# Side-chain preferences of a minibinder against LecE

## The site and the starting interface

The binding site on LecE, from Alcaligenaceae, poses a problem of mixed chemistry. Its largely helical surface offers leucines and phenylalanines to cover, but beside them lie charged and polar groups that need hydrogen-bond partners once water is displaced. A binder, here a 69-residue miniprotein, has to accommodate both.

Target sequence: MDRGEAWPLFGHFTGVVANMAQALDRERLALAQALGFTLPTLAQHYSRSYHVPLGPLEDIARAIDARGAGPLGPARLAHRYVLEDVPFGLVFQERLARLLGVDCPLLSACITLLEAVYAESFRDRNYLLAELLPEGMSAEALLAACRSACAAS

Starting binder: SPSPATFLLANLAYNLGIEPPGADDDDDDSEFGEFWREFQRHIDDDDADVSPNLFAYRELERYLEEARR

Modelled complex:
């Protein structure tokens, strides 16, 4: 699994799981769009990367598996990566969404569910969140910071 | 040491699957270009002992400690 693999539900795409994965993907795309980026959908990404026909995620996952590319497993659900990627990846994304005014209820639900599953406050573990995304930071200030990092010297 | 803006852009690019400008340019001498290449090496390192998200946060923590002297 490549960049953005903080979304651990993409490993097994049965019909119900695929519906959830697509809904989470729409939140990711909306967040990226608020930052000015139009990204391919998860389906488009996998179709392109594995050279399978574009279609429902369940069909794409089945086609990839049939070609012997291996299971689309949740490799990043290992206990160690959950302890690191939920607080420092997903919680960061939740704060970013709130700052940008992007509605990401499934992302928040996933964090809350994982906190219950692991009996852990992942939201409290991101001890540097305030340094990266200060409470009073405006969406305009965030976008300006991103542009300054991209600027040619 | 990279600025907080560099860490911010790198984190959001990684977590959202965004390709930052100039990502393929090995000769990009900008602060962001240099950090992004180091970050990519970590992402590709099968022997890494921490996830890419935690790696980035440790770099930010080191920057903040250096800035405080």
């Amino acid at each position: 699994m490549d960049r953005g693999e903080a979304w651990p539900l993409f490993g097994h795409f049965t019909g119900v799981v695929a519906n959830m994965a697509q809904a989470l993907d729409r939140e990711r795309l909306a967040l990226a769009q608020a930052l000015g980026f139009t990204l391919p959908t998860l389906a488009q990404h996998y179709s392109r990367s594995y050279h399978v026909p574009l279609g429902p995620l369940e069909d794409i996952a089945r086609a990839i598996d049939a070609r012997g590319a291996g299971p689309l497993g949740p490799a990043r659900l290992a206990h160690r990566y959950v302890l690191e990627d939920v607080p420092f990846g997903l919680v960061f994304q939740e704060r970013l969404a709130r700052l940008l005014g992007v509605d990401c209820p499934l992302l928040s639900a996933c964090i809350t569910l994982l906190e219950a599953v692991y009996a852990e406050s992942f939201r409290d573990r991101n001890y540097l969140l305030a340094e990266l995304l200060p409470e009073g930071m405006s969406a305009e200030a965030l976008l300006a910071a991103c542009r300054s990092a991209c600027a040619a010297s | 040491s990279p600025s907080p803006a560099t860490f911010l852009l790198a984190n959001l690019a990684y977590n959202l699957g965004i390709e930052p400008p100039g990502a393929d340019d090995d000769d990009d001498d900008s602060e962001f270009g240099e950090f992004w290449r180091e970050f990519q090496r970590h992402i590709d390192d099968d022997d890494a002992d921490v996830s890419p998200n935690l790696f980035a946060y440790r770099e930010l923590e080191r920057y903040l400690e250096e800035a405080r002297r």

Structures and outcomes alike are computed rather than measured, with each change judged by how a prediction model scores the interface.

Initially, binder helix 1 lies against target residues including F92, L142 and C146, while helix 3 covers target F88, L128 and L132. Binder S51 and N53 form hydrogen bonds with the target's acidic pair, E84 and D85. Each candidate carries one change to the baseline, the best design so far, and is compared with it.

## Loops and the periphery of the interface

D27E leaves predicted affinity essentially unchanged. Neither aspartate nor the longer glutamate holds a contact with the target from this binder loop position, and the charge is conserved. The starting design remains the baseline.

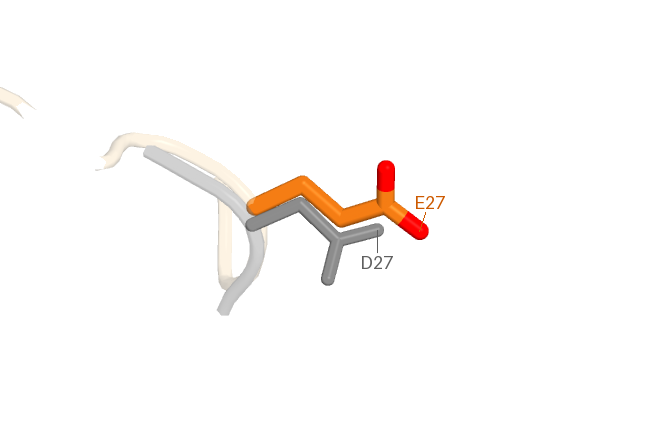
Close-up of D27E, with the old side chain gray and the new one orange; target residues, blue in close-ups, are too distant to appear here. These views use one predicted model apiece and draw its polar contacts as dashes; a bond that most other predictions lack is treated as absent in the text.

Q40G, in binder helix 2, underperforms in silico and is dropped. The glutamine has no persistent target contact, and the glycine candidate cannot be placed reliably on the target. Glycine's flexibility may weaken the helix, although the contacts cannot confirm this.

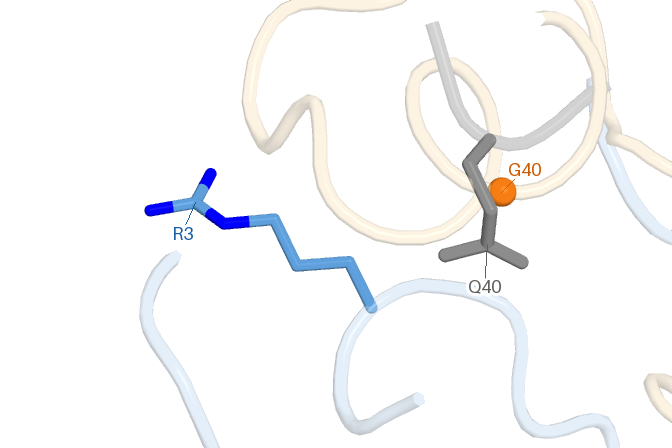
The binder change Q40G, shown with target R3.

With Q40D, predicted affinity decreases, so the baseline keeps its glutamine. Aspartate likewise finds no lasting partner on the target, and binder L8 loses its packing against target L133. Aspartate and glycine are both poorer helix formers than glutamine, which suggests a shared structural cause.

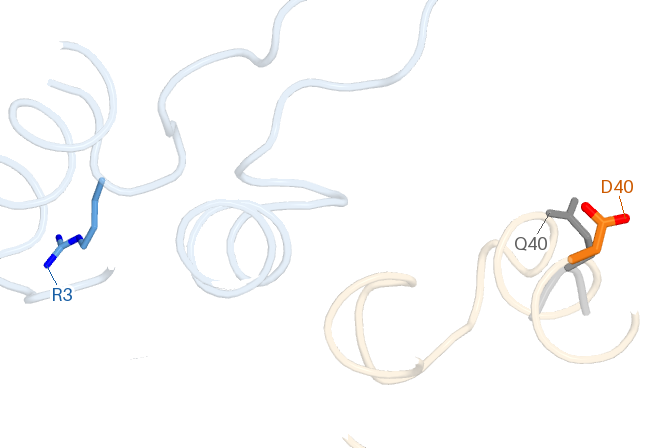
The binder change Q40D, shown with target R3.

D49M is level with the baseline by the score and is not retained. In this binder loop, aspartate makes a backbone hydrogen bond to target R80, whereas methionine only grazes target E84. Neither that bond nor the negative charge appears essential.

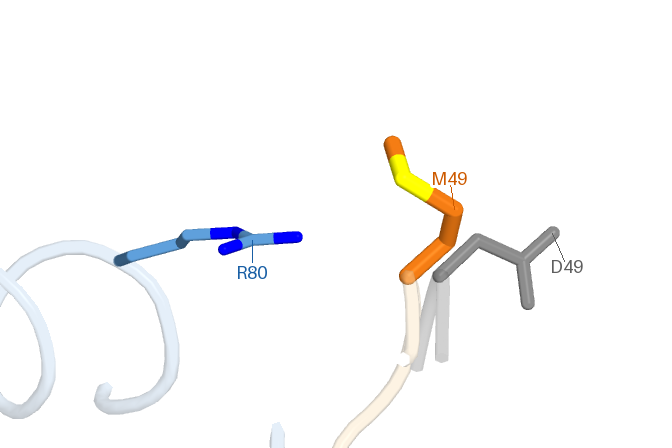
D49M in the binder, alongside target R80.

T6F is predicted to destabilize the complex and is set aside. The threonine, in binder helix 1, makes only marginal contact with target A149, and the phenylalanine candidate yields no dependable binding geometry. The ring may be too bulky here, but this remains conjecture.

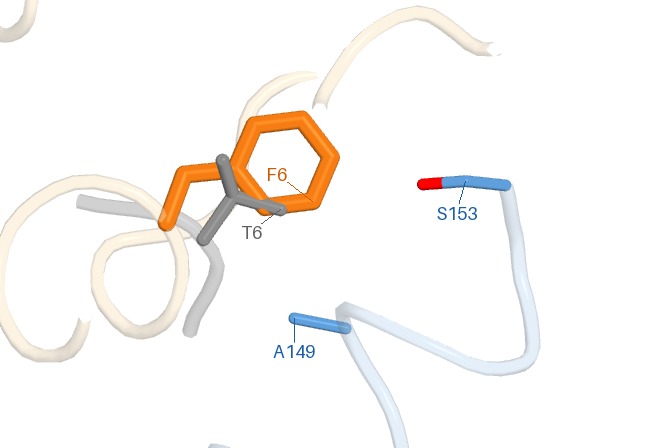
T6F in the binder, with target A149 and S153.

D49S performs on a par with the baseline in silico and is not adopted. The backbone hydrogen bond to target R80 gives way to glancing contacts with R80, Y81 and E84, while binder A48 gains a backbone hydrogen bond to target Y81. As with methionine, the loop seems to accommodate a different side chain.

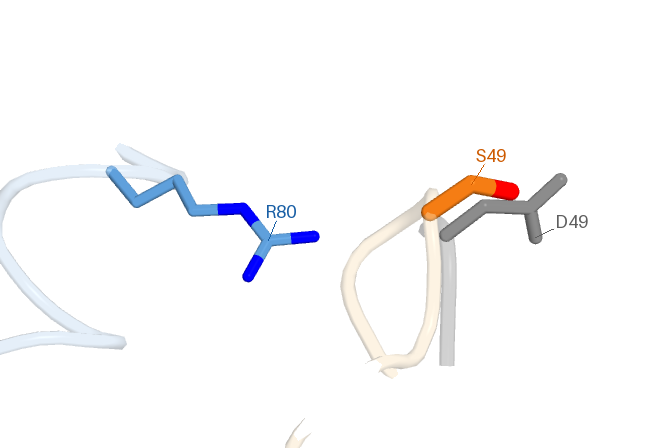
D49S in the binder, alongside target R80.

Predicted affinity holds steady with Q40E, and the baseline stands. Glutamate, like glutamine, makes no sustained target contact. Elsewhere, binder F7 gains packing against target L132, and binder E61 loses it against target L128. Glutamate shares aspartate's charge but suits helices better, so helix stability is a likelier explanation than charge for the results at position 40.

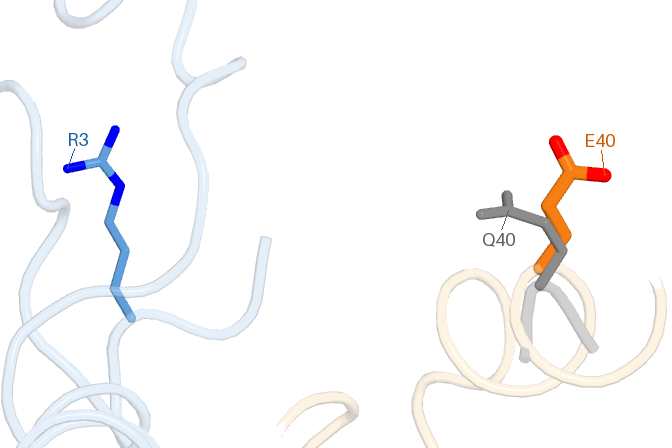
The binder change Q40E, shown with target R3.

## Helix 3 and the loop after helix 1

L60F outperforms the baseline in silico. From binder helix 3, leucine rests against target L128 and L132; phenylalanine keeps both and also reaches E131. The broader ring plausibly covers more of this nonpolar patch, along with the carbon portion of the glutamate side chain. This candidate becomes the baseline.

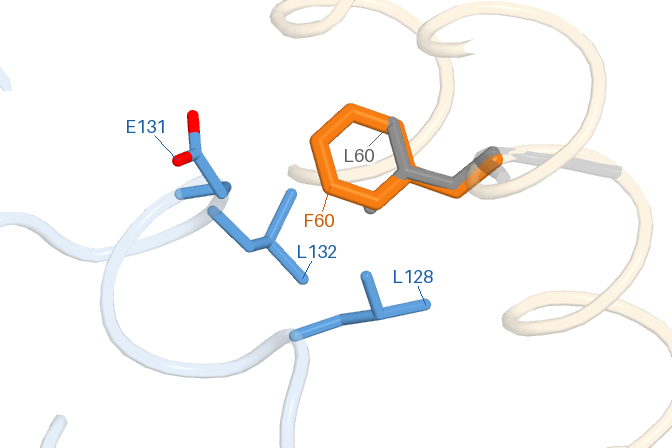
L60F in the binder, with target L128, E131 and L132.

E61L is far inferior by the score and is discarded. The helix 3 glutamate hydrogen-bonds to target Y127 and lies against Y127 and L128, whereas leucine retains only L128. Binder S51 also loses a hydrogen bond to target E84. New packing of binder A5 and L12 against target A149 and L96, respectively, does not compensate, suggesting that the polar contacts matter more.

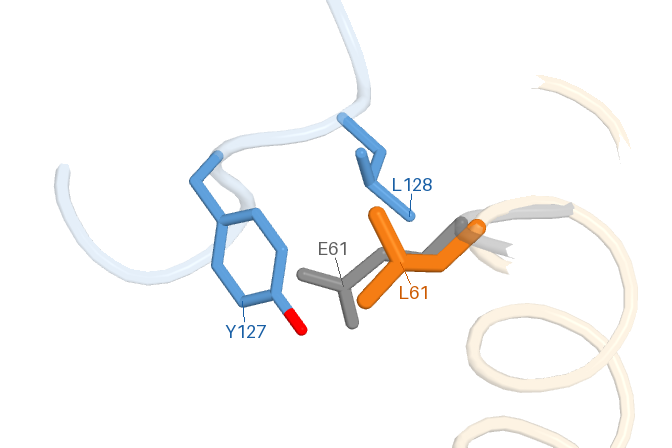
E61L in the binder, with target Y127 and L128.

Predicted affinity decreases with I18L, so isoleucine stays in the loop after binder helix 1. Both isomers contact target F37 and L39. Binder L12 gains contact with target L96, while binder L16 loses contact with target Q93. These shifts do not clearly explain the result, though isoleucine's branching may fit the site better than leucine's.

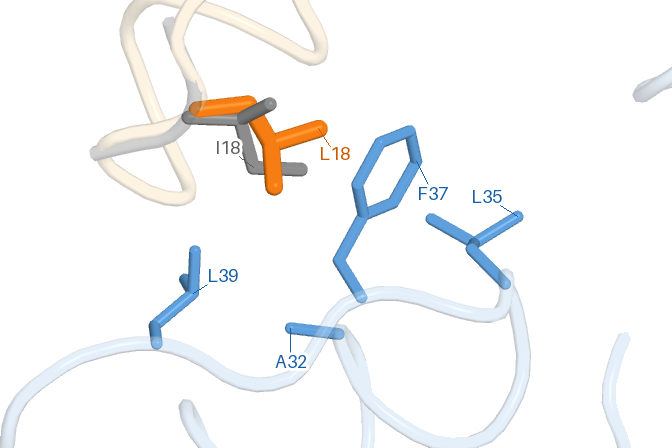
I18L in the binder, with target A32, L35, F37 and L39.

Y57W is predicted to stabilize the complex. The helix 3 tyrosine contacts target F88, N126, L128 and L132, with a hydrogen bond to N126. Tryptophan gives up N126, keeps the others, adds F92 and L129, and hydrogen-bonds to the backbone of F88. Its larger ring probably fills this hydrophobic region better while its NH finds a partner.

Other contacts shift too: binder L8 trades target L133 for C146, binder L12 reaches target L35, and binder N15 gains a hydrogen bond to target Q93. Binder L9 and S51 lose packing against target C146 and E84, respectively. The baseline now carries Y57W+L60F.

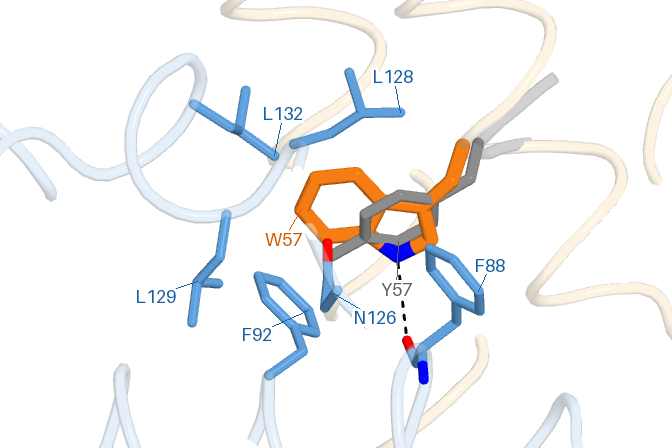
Y57W in the binder, with target F88, F92, N126, L128, L129 and L132.

G17R makes no appreciable difference to predicted affinity and is not carried forward. The binder's loop glycine brushes target L39, and arginine only skims target R28, L39 and L42, so its length adds little firm contact. Binder S51 regains packing against target E84, while binder N15 loses its hydrogen bond to target Q93.

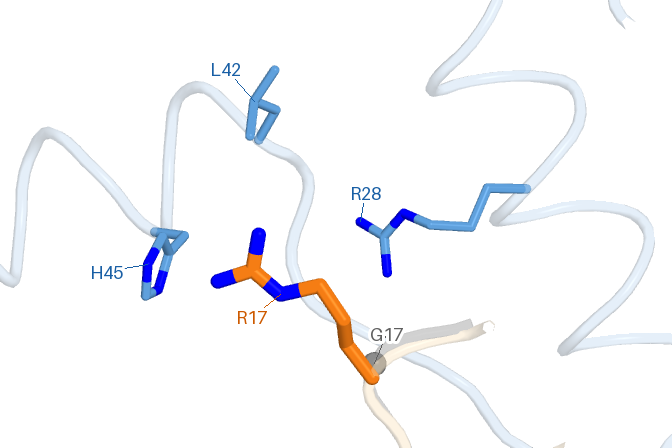
G17R in the binder, with target R28, L42 and H45.

By the score, R68N is comparable to the baseline, which stays in place. Neither side chain consistently engages the target from this position in binder helix 3, which may explain why the positive charge is dispensable.

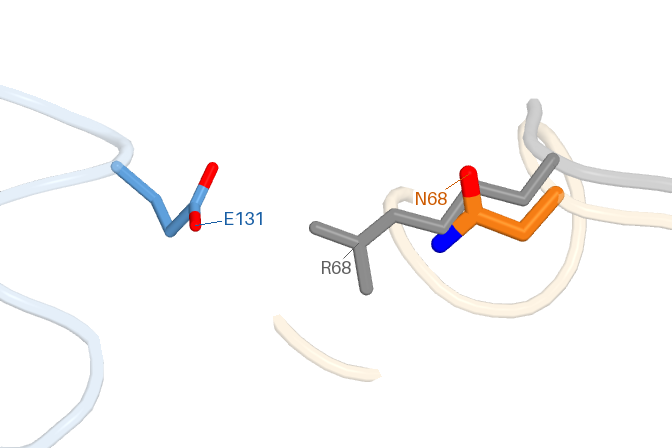
The binder change R68N, shown with target E131.

I18W roughly matches the baseline in silico and is not kept. Tryptophan meets target F37 and L39 as isoleucine does, but binder L16 and P21 lose contact with target Q93 and C150, respectively. Since this large ring is tolerated and leucine underperforms, size alone does not explain the position's preferences.

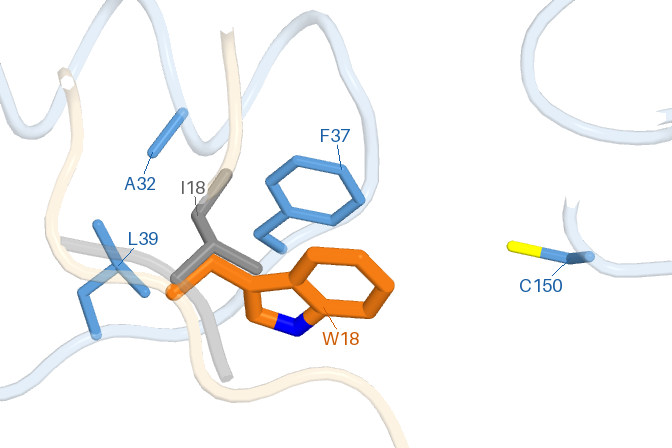
I18W in the binder, with target A32, F37, L39 and C150.

## Helices 2 and 1 near the target's aromatic residues

With D44P, predicted affinity decreases sharply, and the candidate is rejected. Aspartate in binder helix 2 has no stable target contact, whereas proline sits against target Y81. Binder L12 and S51 gain packing against target L96 and E84, respectively, but binder L8 loses target L132. Proline lacks the backbone NH used in helical hydrogen bonding, so distortion of the binder may outweigh the added contacts.

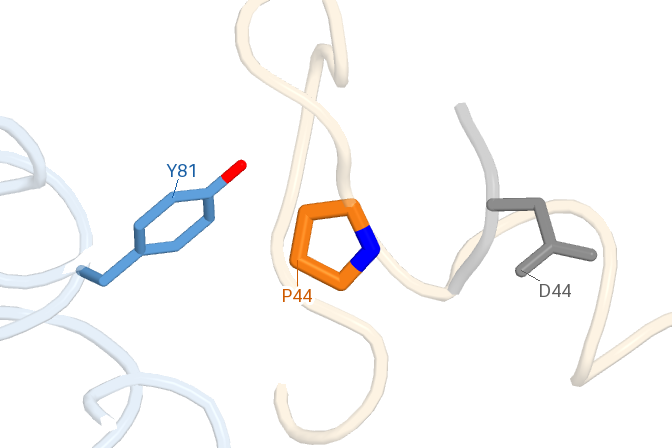
D44P beside target Y81, with the old binder superimposed on the new pose.

N11L is superior to the baseline by the score and replaces it. Both asparagine and leucine lie against target F92 from binder helix 1, so no new partner accounts for the gain. The likely difference is chemical: leucine presents a nonpolar surface to the aromatic ring and avoids the cost of stripping water from an amide.

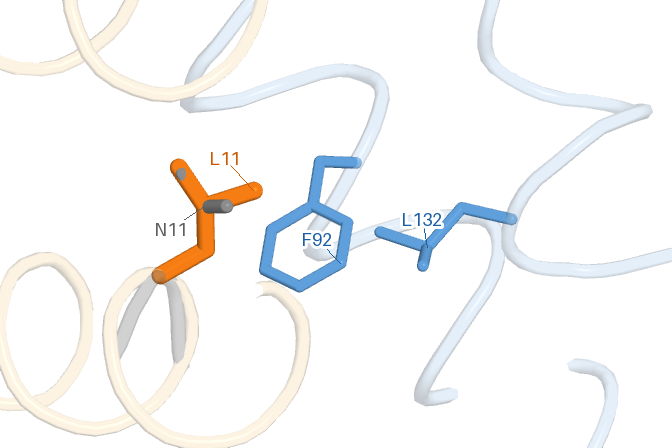
N11L in the binder, with target F92 and L132.

## The complete interface

The best design overall carries N11L+Y57W+L60F. It far outperforms the starting binder in silico, and its interface is predicted with confidence.

Final binder: SPSPATFLLALLAYNLGIEPPGADDDDDDSEFGEFWREFQRHIDDDDADVSPNLFAWREFERYLEEARR

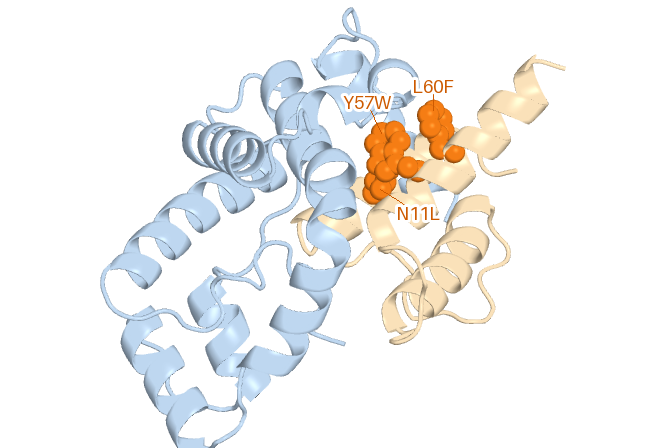
The whole final complex, with the target pale blue, the binder pale orange and the side chains that differ from the start as orange spheres.

The predictions favor fuller nonpolar coverage of the target surface formed by F88, F92, L128, L129 and L132. On the binder, this means leucine at position 11, phenylalanine at 60, and tryptophan at 57, where the ring also donates a hydrogen bond to the target backbone. Binder L8, L9, L12, L16 and L54 supply further modelled packing, though no candidate varies them. At binder position 18, isoleucine or tryptophan is preferred to leucine.

The predictions also favor keeping polar partners around this core, most directly binder E61 for target Y127. Binder S51 and N53 bond to the target's acidic pair, and binder N15 to target Q93, although their individual contributions are untested. Binder positions 17, 27, 49 and 68 tolerate the changes examined without predicted benefit. The changes to avoid in the binder are leucine at 61, phenylalanine at 6, and residues likely to unsettle helix 2: glycine or aspartate at 40 and, especially, proline at 44.